# Fitting a nanobody to an SH3 domain protein

How does a binder cover oily side chains while satisfying the polar groups around them? That is the problem posed by our target, an SH3 domain protein from Anaerococcus, whose strands display isoleucine and leucine beside charged side chains, amides and exposed backbone.

Target sequence: MDIKIRQRTYRDEDNSFSPQLSYLIIEDTKMYSDKDKKSAVDNLDKGSIVKMIDPSDKDFALVDYNGNIGFVEKDVLKDF

Starting nanobody: EVQLVESGGGLVQAGGSLRLSCVASGIDVEKSNLAWYRQPPGNERDWVATIYGNLKFYADSVKGRFTVSRDNAKNTLYLQMNSLEPEDTATYYCWDIRRDIWGQGTLVTVSS

A model of the two together, with the target as the first chain:
């Protein structure tokens, strides 16, 4: 690829997240259609791998899980 | 081979509108999760918008002003940008999320 796009690192309180990287779900959690815990639309199991799309919000990240896009809480995401 | 080619960038005055295109080959836009990102001059790349089936997701900074869409017959992803602000000045890229493939970018300059 002739284009290298600099990735922004977004620091949350204890974590650093980058778009385009993959993250591990460290406990069973929900996927949401909005940045709101009332908007749950699916479940994600501990051990799932997601691709980061937008980590900029302090509480929720927009991710791709096996082609399904939605928000997950940042507290359950970890580098691997 | 999969390719994404952006176009439609240019110089526009604040308050104006532009429509960006991302023409895909080697994939079906209809069946792909695609996103727009932008890189302001001298800064890092930021997410703008993502399309997923019939759902559309937007960064807070563009919500209400930008609309992502696709034309499956032309195998093209669009970004309609309205009410443009100088802070929207950036090179805009489309990204195939699952394949991790980027286009070459198209420059948008918004003058005050």
């Amino acid at each position: 690829m002739d284009i290298k796009i600099r990735q922004r690192t977004y620091r949350d309180e204890d974590n650093s997240f980058s778009p385009q990287l993959s993250y591990l779900i460290i406990e069973d959690t929900k996927m949401y259609s909005d940045k709101d815990k009332k908007s749950a639309v699916d479940n994600l199991d501990k051990g799932s791998i997601v691709k980061m799309i937008d980590p900029s919000d302090k509480d929720f990240a927009l991710v791709d899980y096996n082609g399904n896009i939605g928000f997950v809480e940042k507290d359950v995401l970890k580098d691997f | 081979e999969v390719q994404l080619v952006e176009s439609g960038g240019g110089l526009v005055q604040a308050g104006g509108s532009l429509r960006l295109s991302c023409v895909a080959s080697g994939i079906d836009v209809e069946k792909s999760n695609l996103a727009w990102y932008r890189q302001p001059p001298g800064n890092e790349r930021d997410w703008v918008a993502t399309i997923y089936g019939n759902l559309k997701f937007y960064a807070d900074s563009v919500k209400g002003r930008f609309t992502v869409s696709r034309d499956n017959a032309k195998n093209t992803l669009y970004l309609q940008m309205n009410s443009l602000e100088p802070e929207d000045t950036a090179t805009y890229y489309c990204w195939d999320i699952r394949r991790d493939i980027w286009g070459q970018g198209t420059l948008v300059t918004v003058s005050s």

Residues are numbered sequentially along each chain, not by an antibody scheme. All structures and the effects of all changes are inferred from computation rather than measured.

In the starting model, the nanobody's Trp47, Phe57 and Ile97 between them cover the target's Ile53, Leu62 and Ile69, with hydrogen bonds and salt bridges nearby. Each step changes the template, meaning the best design so far.

## Step 1: Tyr52→Phe and Asp100→Ala

Do Tyr52→Phe and Asp100→Ala compromise predicted binding relative to the template?

Result: Yes, severely. In the template, Tyr52 in CDR2 hydrogen-bonds to target Asn68 and rests against Asn68 and Ile69, while Asp100 in CDR3 hydrogen-bonds to target Gln20. Both polar groups are removed, and the variant cannot be placed reliably. We cannot blame either change alone, and keep neither.

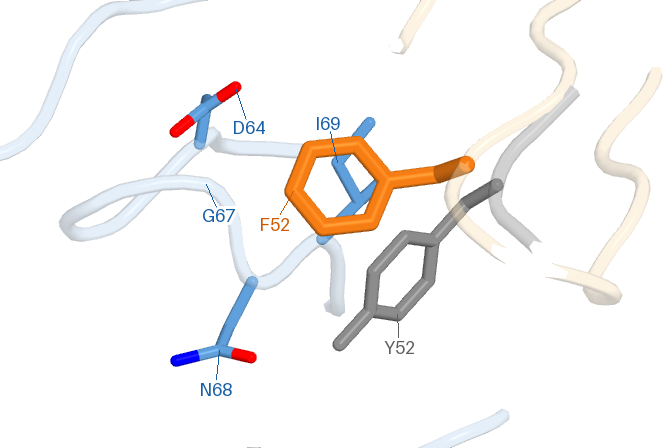
Tyr52→Phe, laid onto the template's pose, with the old side chain gray, the new one orange and target Asp64, Gly67, Asn68 and Ile69 blue. The close-ups each come from a single predicted structure, whose polar contacts are dashed; some don't hold up in repeat predictions, and the text doesn't count them.

## Step 2: Tyr52→Leu

In predicted binding, is Tyr52→Leu an improvement or a regression?

Result: A large regression, so the template stands. Leucine has neither the ring nor the hydroxyl that tyrosine offers target Asn68 and Ile69. Its branched shape may fit poorly here, but without a dependable model of the complex, the cause stays open.

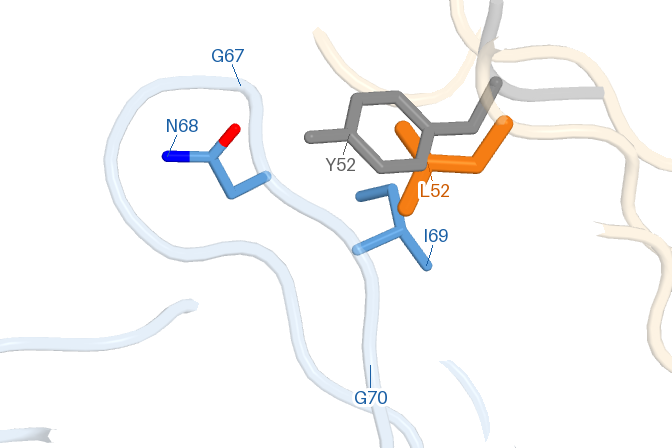
Tyr52→Leu beside target Gly67, Asn68, Ile69 and Gly70.

## Step 3: Asp100→Tyr

Would you expect Asp100→Tyr to destabilise the complex?

Result: Yes, it is predicted to be much less stable. Asp100 lies against target Gln20 and hydrogen-bonds to it, whereas the tyrosine variant finds no convincing position. A compact acceptor may suit that amide better than a bulky ring. Aspartate stays.

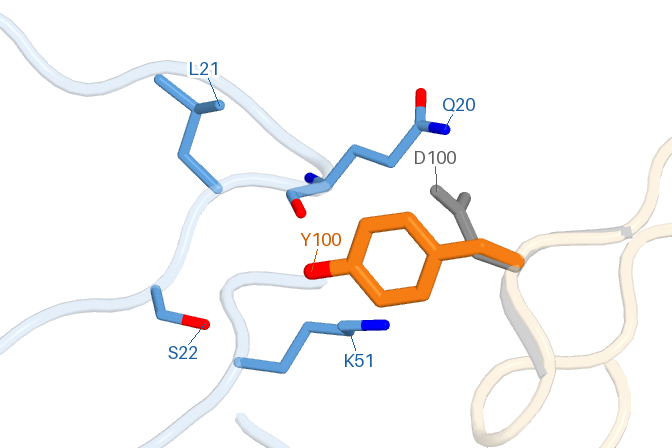
Asp100→Tyr, laid onto the template's pose, near target Gln20, Leu21, Ser22 and Lys51.

## Step 4: Asn33→Lys

Does Asn33→Lys compromise modelled binding?

Result: Yes, greatly, and we retain asparagine. From CDR1, Asn33 hydrogen-bonds to the target's Asp64 and Gly67 backbone while touching its Ile69. Lysine might seem a natural partner for aspartate, yet no trustworthy arrangement emerges. The short amide's geometry probably matters more than an opposite charge.

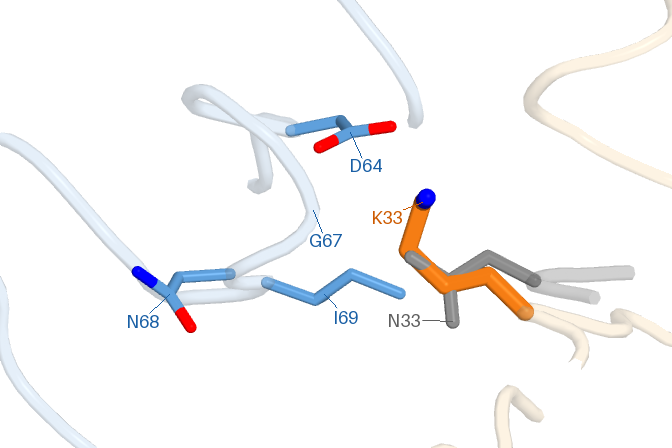
Asn33→Lys facing target Asp64, Gly67, Asn68 and Ile69.

## Step 5: Thr50→Val and Leu55→Arg

Are Thr50→Val and Leu55→Arg, both in CDR2, an improvement or a regression?

Result: A large predicted improvement, and both enter the template. Thr50 only grazes target Ile53, Leu62 and Ile69; valine, with a methyl in place of the hydroxyl, settles against the nonpolar Ile69. Leu55 has no consistent partner, but arginine reaches target Ser33 and hydrogen-bonds to its backbone.

Either change, or both, could supply the gain. It comes despite framework losses: Arg45 lets go of target Ile5 and Arg6, and Tyr93 of target Ile3.

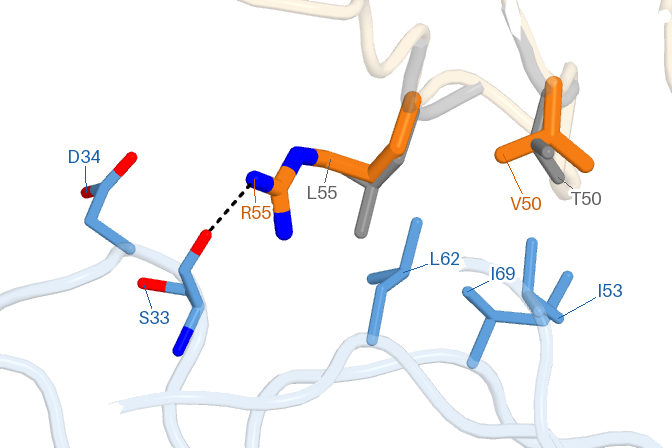
Thr50→Val and Leu55→Arg with target Ser33, Asp34, Ile53, Leu62 and Ile69.

## Step 6: Ile97→Tyr

Would you expect Ile97→Tyr to destabilise the complex?

Result: Yes, the computed loss is large. In CDR3, Ile97 sits against target Ile53 and Asp64, and its backbone hydrogen-bonds to target Lys51. Tyrosine may be the wrong shape for this space, though its placement is too uncertain to tell. We keep isoleucine.

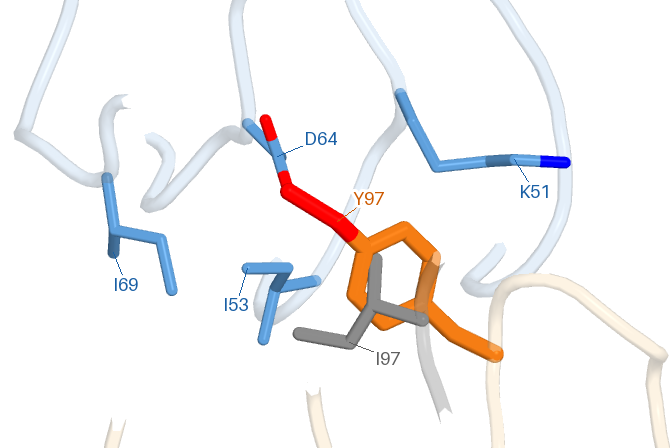
Ile97→Tyr among target Lys51, Ile53, Asp64 and Ile69.

## Step 7: Asn33→Lys and Arg55→Tyr

Do Asn33→Lys and Arg55→Tyr together compromise predicted binding?

Result: Yes, badly, so both are dropped. They replace the side chains that hydrogen-bond to target Asp64, Gly67 and Ser33, and no new contacts can be read with confidence. Lys33 is damaging alone in step 4, so we learn little about Tyr55.

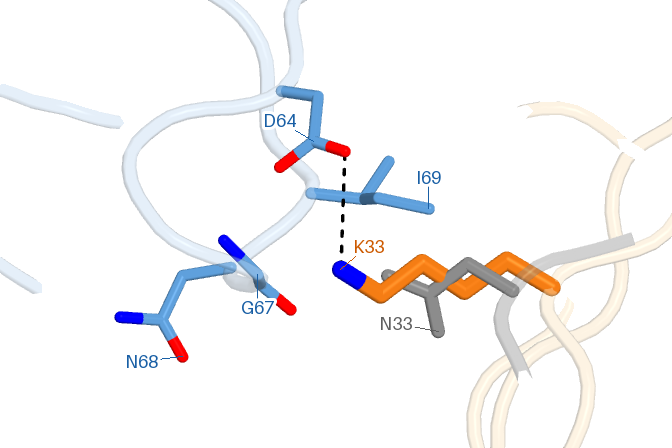
Asn33→Lys near target Asp64, Gly67, Asn68 and Ile69.

## Step 8: Trp95→Tyr

In modelled binding, is Trp95→Tyr an improvement or a regression?

Result: An improvement, and Tyr95 joins the template. Tryptophan at this CDR3 position leans on target Gln20 and Lys51; tyrosine keeps only Gln20. The lost contact does not explain the gain, but a smaller side chain may fit more comfortably.

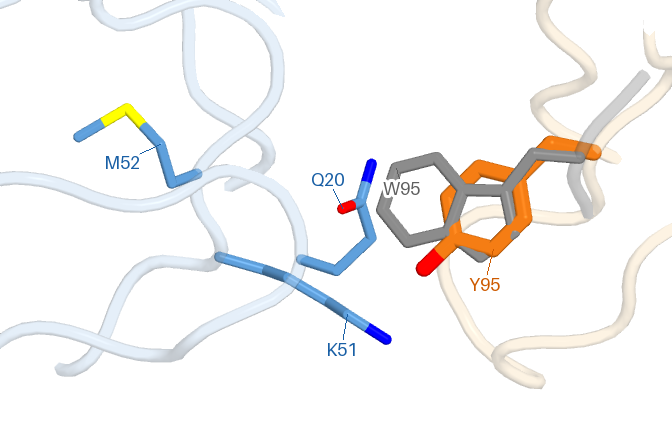
Trp95→Tyr beside target Gln20, Lys51 and Met52.

## Step 9: Ile97→Tyr

With Tyr95 now present, would you expect Ile97→Tyr to destabilise the complex?

Result: Yes, predicted stability again falls sharply, and Ile97 stays. Tyr97 touches target Ile53 and Ile69 but gives up the Asp64 contact and the backbone bond to Lys51. Binder Asn33 and Tyr37 lose their respective hydrogen bonds to target Asp64 and the Ile53 backbone, and binder Trp102 leaves target Gln20. The ring seems to push its neighbours out of alignment.

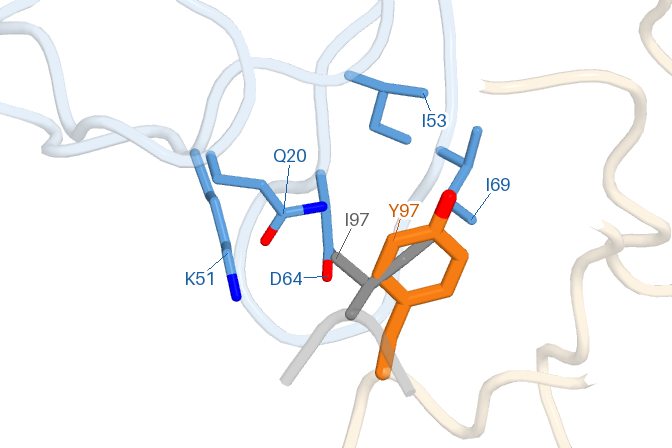
Ile97→Tyr with target Gln20, Lys51, Ile53, Asp64 and Ile69.

## Step 10: Arg55→Asp

Does Arg55→Asp compromise computed binding?

Result: Yes, heavily, so arginine remains. Arg55 touches target Ser33 and hydrogen-bonds to its backbone, while aspartate makes no lasting contact. Shorter reach, reversed charge or the loss of hydrogen-bond donors could each contribute.

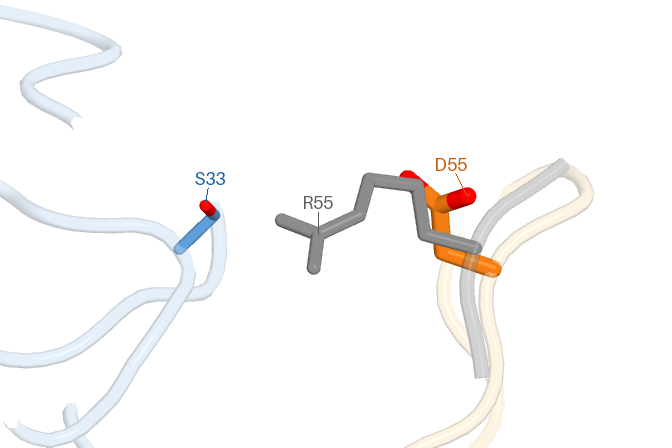
Arg55→Asp with target Ser33.

## Step 11: Ile97→Leu

Is Ile97→Leu an improvement or a regression over the template?

Result: A regression in predicted binding, and it is not kept. Leucine preserves the contacts with target Lys51, Ile53 and Asp64, yet binder Asn33 and Tyr37 lose the same hydrogen bonds as in step 9. Merely moving a branch appears to disturb the surroundings, suggesting that shape matters here as well as size.

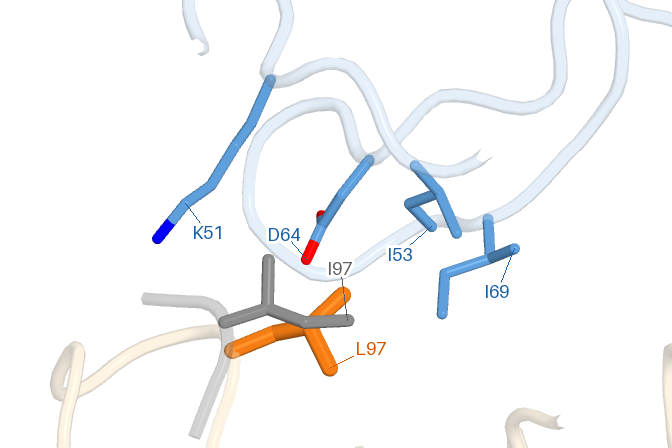
Ile97→Leu among target Lys51, Ile53, Asp64 and Ile69.

## Step 12: Tyr95→Leu

Would you expect Tyr95→Leu to destabilise the complex?

Result: No, predicted stability stays about the same, and the template keeps tyrosine. Both side chains rest on target Gln20, so a ring seems unnecessary. Meanwhile, binder Tyr37 trades a hydrogen bond to Gln20 for contact with target Pro19.

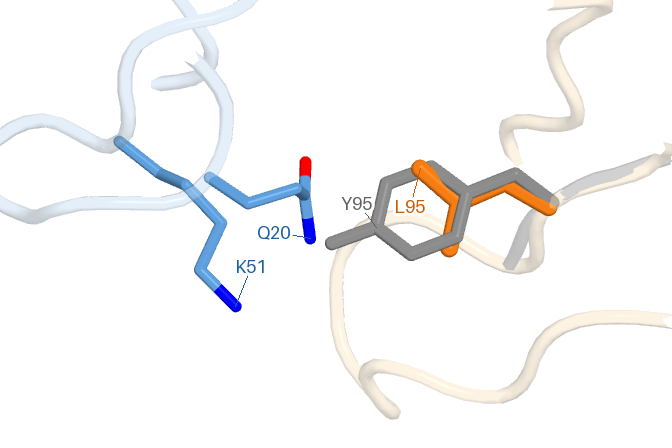
Tyr95→Leu beside target Gln20 and Lys51.

## Step 13: Tyr52→Gly

Does Tyr52→Gly compromise predicted binding?

Result: No, it is an improvement, and we carry it forward. Glycine abandons target Asn68 and only brushes Ile69. Binder Arg55, however, leaves target Ser33 and hydrogen-bonds to the Ile69 backbone.

Removing the side chain may open room for arginine. The phenylalanine and leucine variants retain bulk here and lack Arg55, so they have no such opportunity.

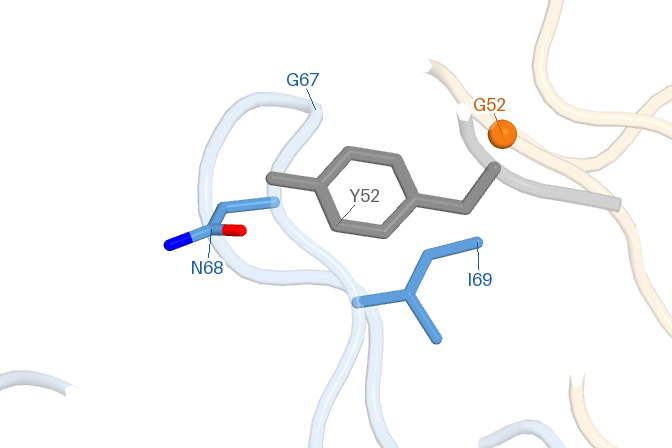
Tyr52→Gly near target Gly67, Asn68 and Ile69.

## Step 14: Glu30→Ser

In expected binding, is Glu30→Ser an improvement or a regression?

Result: Neither; it performs on par, and Glu30 stays. This CDR1 position has no persistent target contact with either residue, which probably explains why losing the charge matters little.

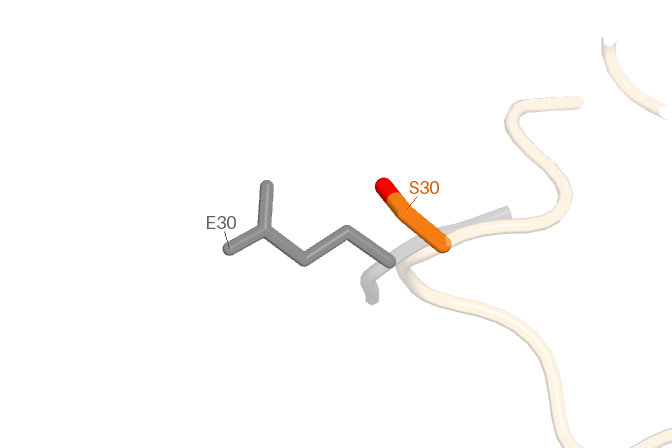
Glu30→Ser, with no target residue close enough to draw.

## Step 15: Asn54→Ser and Lys56→Thr

Would you expect Asn54→Ser and Lys56→Thr to destabilise the complex?

Result: No, modelled stability is essentially unchanged, and neither is adopted. Although these CDR2 positions flank Arg55, they do not hold on to the target before or after.

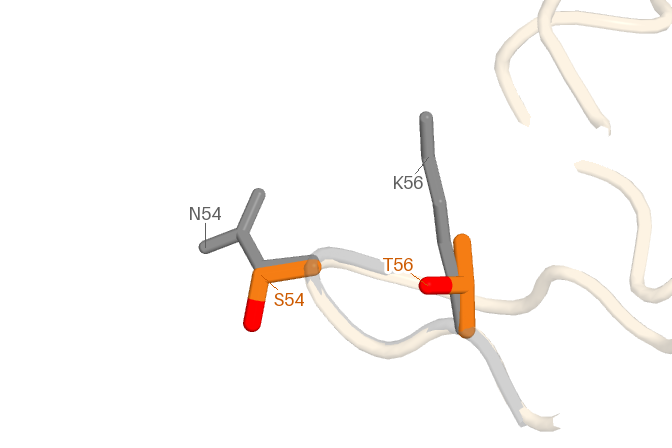
Asn54→Ser and Lys56→Thr, with no target residue in drawing range.

## Step 16: Asn54→Ser

Does Asn54→Ser alone compromise predicted binding?

Result: No, it roughly matches the template, which stands. Neither side chain engages the target consistently, and the result suggests that step 15 hides no large opposing effects.

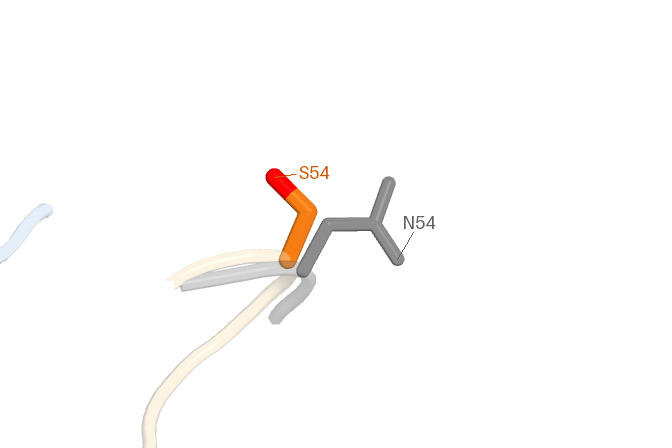
Asn54→Ser, with no target residue near enough to show.

## What does this target want?

The best design carries Thr50→Val, Tyr52→Gly, Leu55→Arg and Trp95→Tyr. Its interface is confidently modelled, and it is predicted to bind far better than the starting nanobody.

Final nanobody: EVQLVESGGGLVQAGGSLRLSCVASGIDVEKSNLAWYRQPPGNERDWVAVIGGNRKFYADSVKGRFTVSRDNAKNTLYLQMNSLEPEDTATYYCYDIRRDIWGQGTLVTVSS

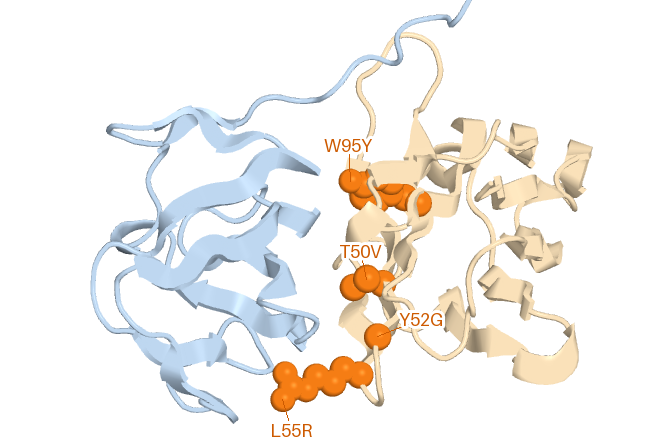
The final complex, with the target pale blue, the binder pale orange and side chains that differ from the start as orange spheres.

The predictions favor a nonpolar cover over target Ile53, Leu62 and Ile69, supplied by binder Trp47, Val50, Phe57 and Ile97. Around it, they favor a short amide at binder position 33 for target Asp64 and Gly67, and a long hydrogen-bond donor, arginine, at 55 with glycine at 52. At 95, facing target Gln20, tyrosine is preferred to tryptophan, and leucine does about as well.

The framework also carries much of the modelled interface, although no step tests it. Binder Tyr37 hydrogen-bonds to target Gln20 and the Ile53 backbone, binder Arg45 again pairs backbones with target Arg6, and binder Asp46 and Asp60 form salt bridges with target Arg8 and Lys35, respectively.

In the binder, the predictions disfavor lysine at 33, leucine at 52, aspartate at 55, tyrosine at 100, and tyrosine or leucine at 97, while tolerating the changes tried at 30, 54 and 56. Overall, they favor nonpolar side chains shaped to cover the patch while leaving nearby hydrogen bonds within reach.